# Mutating a nanobody against a bacterial cupin protein

The target is a bacterial cupin domain-containing protein.

Target sequence: MESFVVKRNACSHHEIFPGVHIYTAAGEAMMLSLVEFDPGAVVESHSHPHEQVGLLLEGELTFTIGDHQETVQPGDMWRIPGGVVHSAVAGDQPVKALDVFHPIREDYL

Starting nanobody, numbered sequentially along the chain: QVQLQESGGGLVQAGGSLRLSCAAAGRTSILSGMGWFRQAPGKEREFVGTMFFKSASIYYADSVKGRFIISRDNAKNTVYLQMNSLKPEDTAVYYCAANKKISNLEEKFDYWGQGTQVTVSS

All structures and binding effects here are a prediction model's presumably sensible guesses, not measurements.

1. What does Lys54His/Tyr59Thr do to the nanobody? In CDR2, Lys54 contacts target Glu106 and Asp107, while Tyr59 rests against target Phe17 and His46 and hydrogen-bonds to Arg105 and Tyr108. The mutant scores far below its parent, the starting design, and cannot be placed reliably on the target. Either mutation could be responsible.

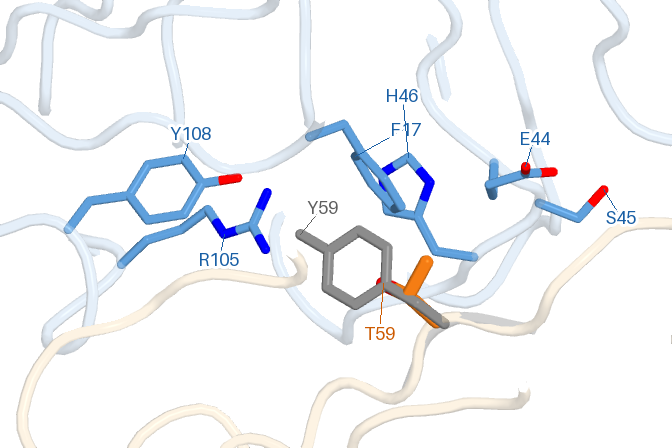
Tyr59Thr is overlaid on the parent's pose, with the old side chain gray, the new one orange, and target residues including Phe17, His46 and Arg105 blue. In every panel, a dashed line is a polar contact in that particular model; the description keeps to bonds found in a majority of the models.

2. How does Ile102Glu fare? This CDR3 isoleucine nestles against target His14, Asp107 and Tyr108. Predicted affinity falls steeply, and no dependable binding pose emerges. A likely cause is partly burying a negative charge beside target Asp107.

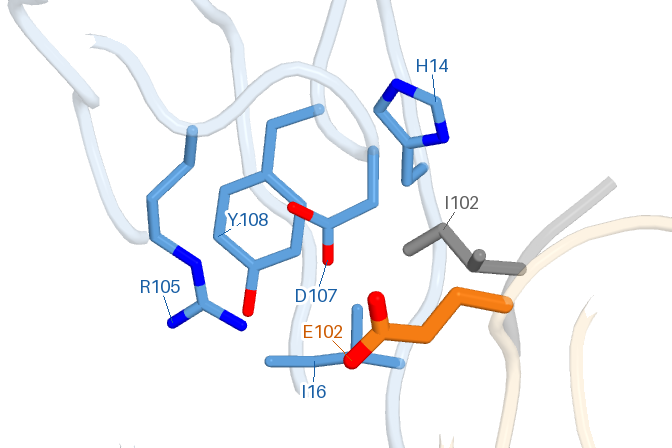
Ile102Glu is shown with target His14, Asp107 and Tyr108.

3. What about Tyr59Arg? The tyrosine lies against target Phe17 and His46 and bonds to Arg105 and Tyr108. The mutation is predicted to be very harmful, leaving the pose uncertain. Arginine probably sacrifices aromatic packing while bringing positive charge near target Arg105.

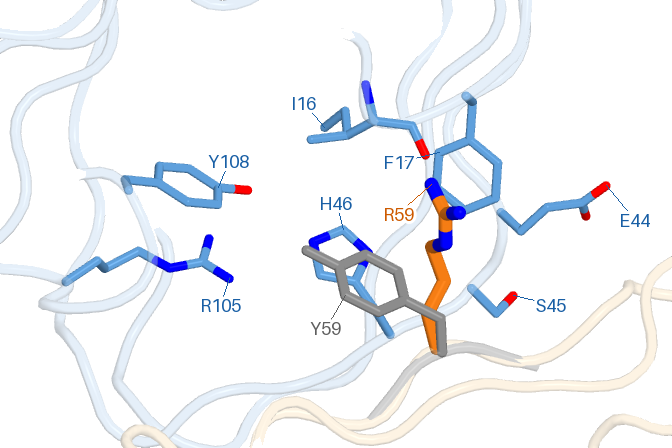
Tyr59Arg is overlaid on the parent's pose near target Phe17, His46 and Arg105.

4. What follows from Asn104Arg? In CDR3, Asn104 touches target Phe17 and bonds to the target's Ile16 backbone through both its backbone and side chain. Predicted affinity is much lower, with no convincing complex. Arginine may be too long to replace the amide's close-range hydrogen bond.

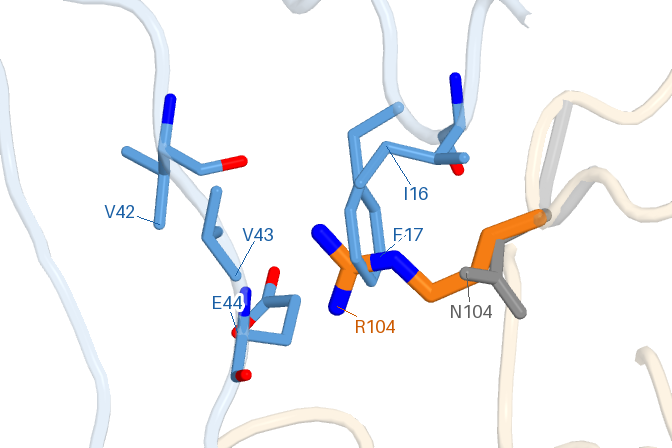
Asn104Arg is overlaid on the parent's pose beside target Ile16 and Phe17.

5. Does Ser55Ala make a difference? This CDR2 serine sits against target Asp107, hydrogen-bonding through its hydroxyl and backbone. The mutant scores far below the parent, and its placement is unclear. A methyl group may be poorly suited to this polar spot.

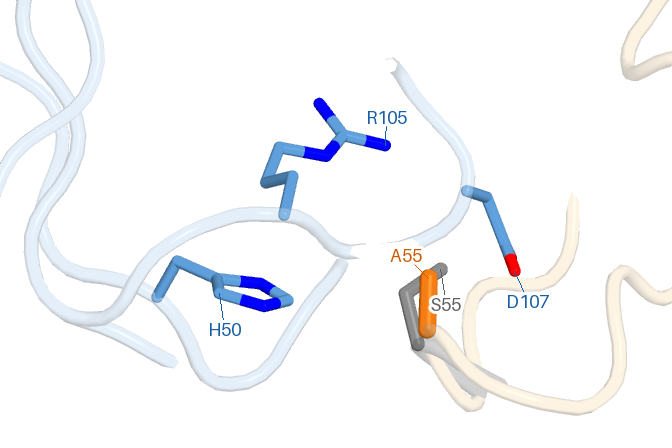
Ser55Ala is overlaid on the parent's pose near target His50, Arg105 and Asp107.

6. What happens with Ser103Pro? The CDR3 serine hydrogen-bonds to the backbone of target Glu15. Predicted affinity falls sharply, without a trustworthy pose. Proline removes the hydroxyl and may also bend the loop away from the target's strand.

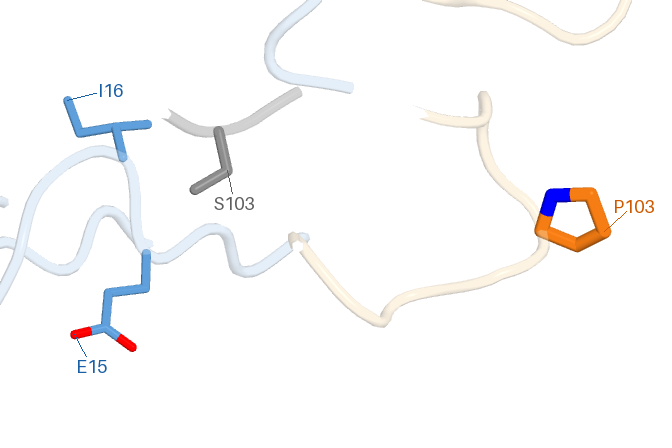
Ser103Pro is overlaid on the parent's pose beside target Glu15 and Ile16.

7. How does Leu105Val compare? This CDR3 leucine lies across target Glu15, Ile16, Phe17 and Pro18. Predicted affinity rises sharply, and the mutant becomes the parent. Valine keeps these contacts except Ile16, and binder Lys54 now rests against target Asp107. A compact, less flexible hydrophobic side chain probably fits this surface more easily.

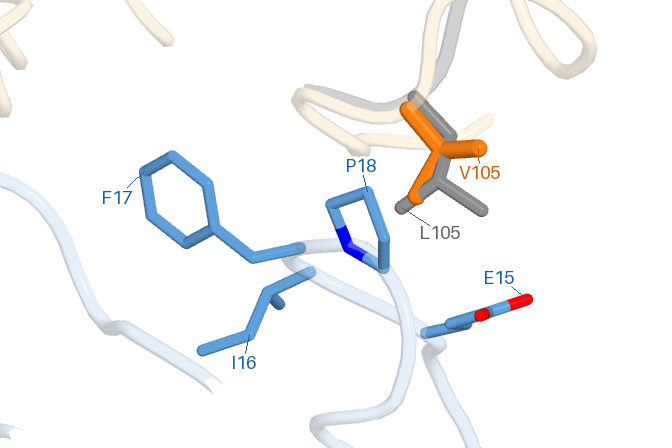
Leu105Val is shown with target Glu15, Ile16, Phe17 and Pro18.

8. What does Phe52Tyr/Ala56Ile bring? In CDR2, Phe52 leans on target Asp107, while Ala56 has no consistent partner. The pair is predicted to be helpful and is carried forward. Tyr52 only grazes target Asp107, and Ile56 brushes target Ser47, His48 and Pro49. Binder Lys54 and Lys101 lose their packing against target Asp107 and His14, respectively. These contacts do not explain the gain, and neither mutation can be credited alone.

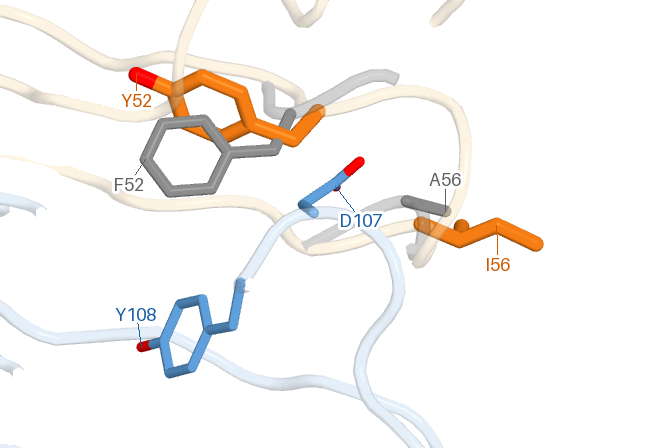
Phe52Tyr/Ala56Ile is shown with target Asp107 and Tyr108.

9. What about Ser55Gly? The parent's serine still touches and hydrogen-bonds to target Asp107. The mutation is predicted to be harmless but no improvement, so serine stays. Gly55 lightly touches target Pro49 and His50, while binder Ser57 picks up a hydrogen bond to target Asp107. Glycine may permit a compensating adjustment that alanine does not, although the two mutants have different parents.

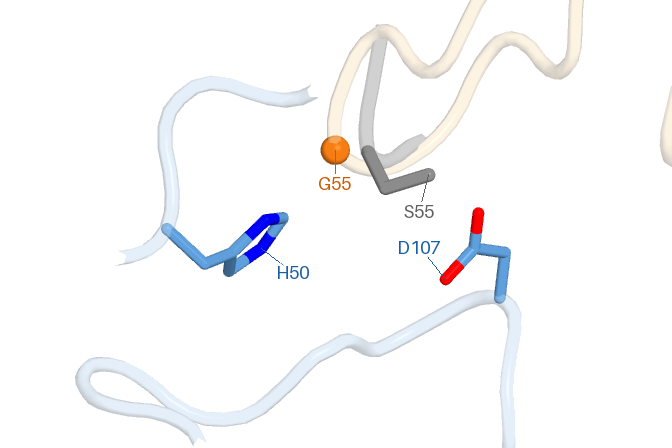
Ser55Gly is shown beside target His50 and Asp107.

10. Does Lys101Thr matter? In this parent, the CDR3 lysine only skims target His13 and His14. The mutant scores far below the parent. Threonine retains just a faint contact with target His14, a difference too small to explain the drop.

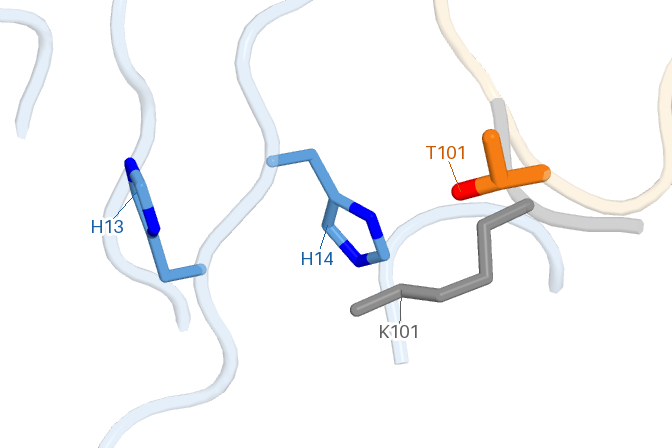
Lys101Thr is shown beside target His13 and His14.

11. What is the effect of Ile58Thr/Tyr59Lys? Ile58 pairs backbone to backbone with target Ser47, while Tyr59 meets target Phe17, His46 and Arg105. Predicted affinity is far lower, and the binding arrangement is unresolved. Losing the aromatic ring would fit the other Tyr59 mutants, though Ile58Thr may contribute.

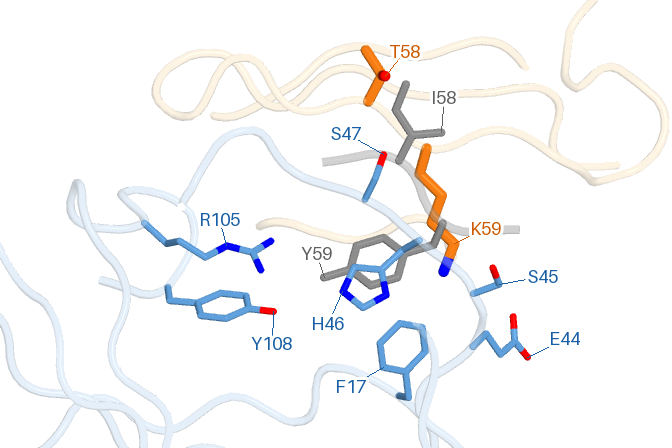
Ile58Thr/Tyr59Lys is shown with target Phe17, His46, Ser47 and Arg105.

12. How does Ile102Leu turn out? The isoleucine sits against target His14, Asp107 and Tyr108. The mutant scores above the parent and replaces it. Leucine packs against target Ile16, Asp107 and Tyr108, and its backbone bonds to target His14. Binder Tyr52 and Lys54 gain contacts with target Asp107, and binder Ser55 bonds to target Glu106's backbone. Branching farther from the backbone may let both loops settle more snugly.

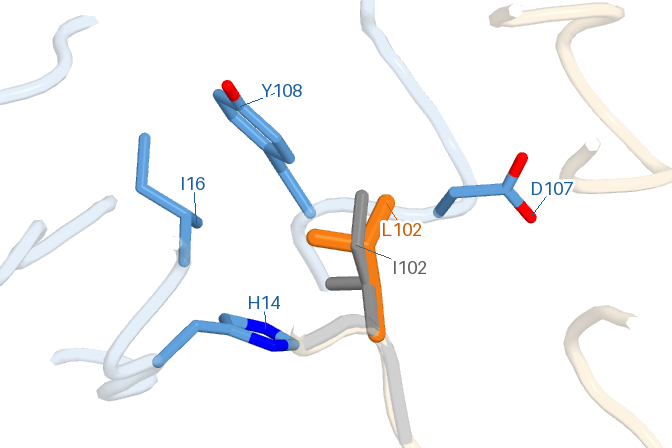
Ile102Leu is shown among target His14, Ile16, Asp107 and Tyr108.

13. What does Val105Trp do? The valine covers target Glu15, Phe17 and Pro18. The mutation is predicted to be very harmful, and no credible pose is found. Tryptophan is probably too bulky, consistent with valine outscoring leucine here.

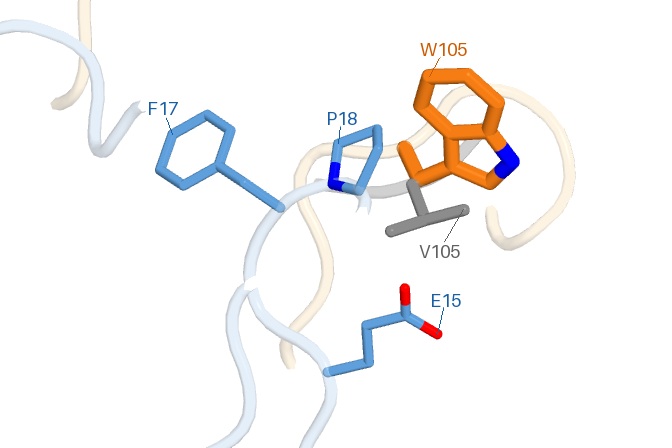
Val105Trp is shown with target Glu15, Phe17 and Pro18.

14. Where does Leu102Val land? The leucine touches target Ile16, Asp107 and Tyr108, and its backbone bonds to target His14. Predicted affinity is lower. Valine keeps all but the Ile16 contact, but the CDR2 contacts gained with leucine disappear, although binder Tyr59 bonds to target Tyr108 again. Valine seems too short to fill the space.

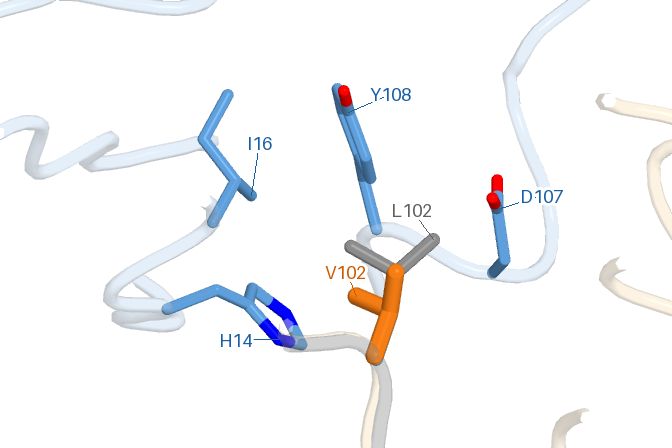
Leu102Val is shown among target His14, Ile16, Asp107 and Tyr108.

15. What comes of Ser32Ile? This CDR1 serine makes only glancing contact with target Asp107. Predicted affinity falls steeply, with no reliable pose. So faint a contact explains little, but isoleucine may crowd the aspartate or the nanobody's neighboring loops.

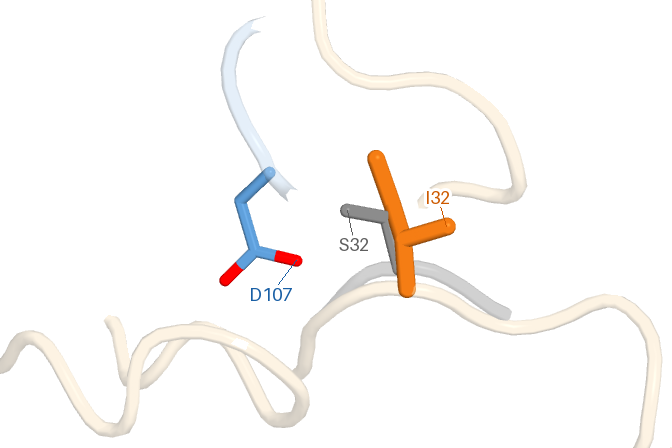
Ser32Ile is overlaid on the parent's pose near target Asp107.

16. How does Val105Lys fare? The valine rests on target Glu15, Phe17 and Pro18. The mutant scores below the parent. Lysine forms a salt bridge with target Glu15 and still touches Pro18, but leaves Phe17. Binder Lys65 gains packing against target Ser45, while binder Lys54 loses its backbone bond to target Asp107. The charge pair apparently does not repay the lost contacts.

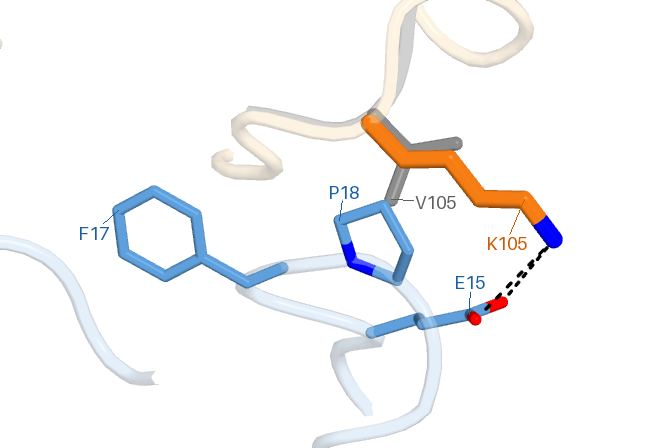
Val105Lys is shown with target Glu15, Phe17 and Pro18.

The best design carries Phe52Tyr/Ala56Ile/Ile102Leu/Leu105Val. Its predicted affinity is far higher than the starting nanobody's, and its interface is modelled with confidence.

Final sequence: QVQLQESGGGLVQAGGSLRLSCAAAGRTSILSGMGWFRQAPGKEREFVGTMYFKSISIYYADSVKGRFIISRDNAKNTVYLQMNSLKPEDTAVYYCAANKKLSNVEEKFDYWGQGTQVTVSS

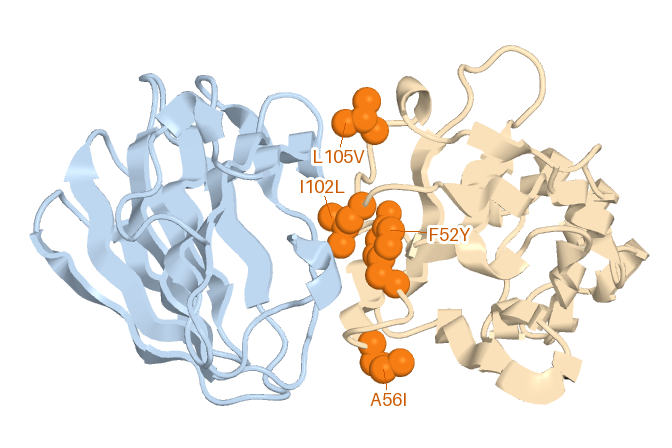
The final complex shows the target in pale blue, the nanobody in pale orange, and the mutated side chains as orange spheres.

The predictions favor a binder whose CDR3 follows the target from His13 to Pro18, while CDR2 and nearby framework residues meet target Glu44 to Ser47 and Arg105 to Asp107. In CDR3, they prefer closely fitted hydrophobic side chains: leucine at 102, reaching target Ile16, and compact valine at 105, against target Phe17 and Pro18. Between them, binder Ser103 and Asn104 supply short polar side chains that bond to the target's backbone. In CDR2, they favor aromatic Tyr59 and serine at 55, where glycine is also tolerated.

On the binder, the predictions argue against negative charge or a shorter side chain at 102, proline at 103, arginine at 104, long or bulky residues at 105, alanine at 55 and positive charge at 59. They also favor keeping Ser32 and Lys101, despite their modest contacts.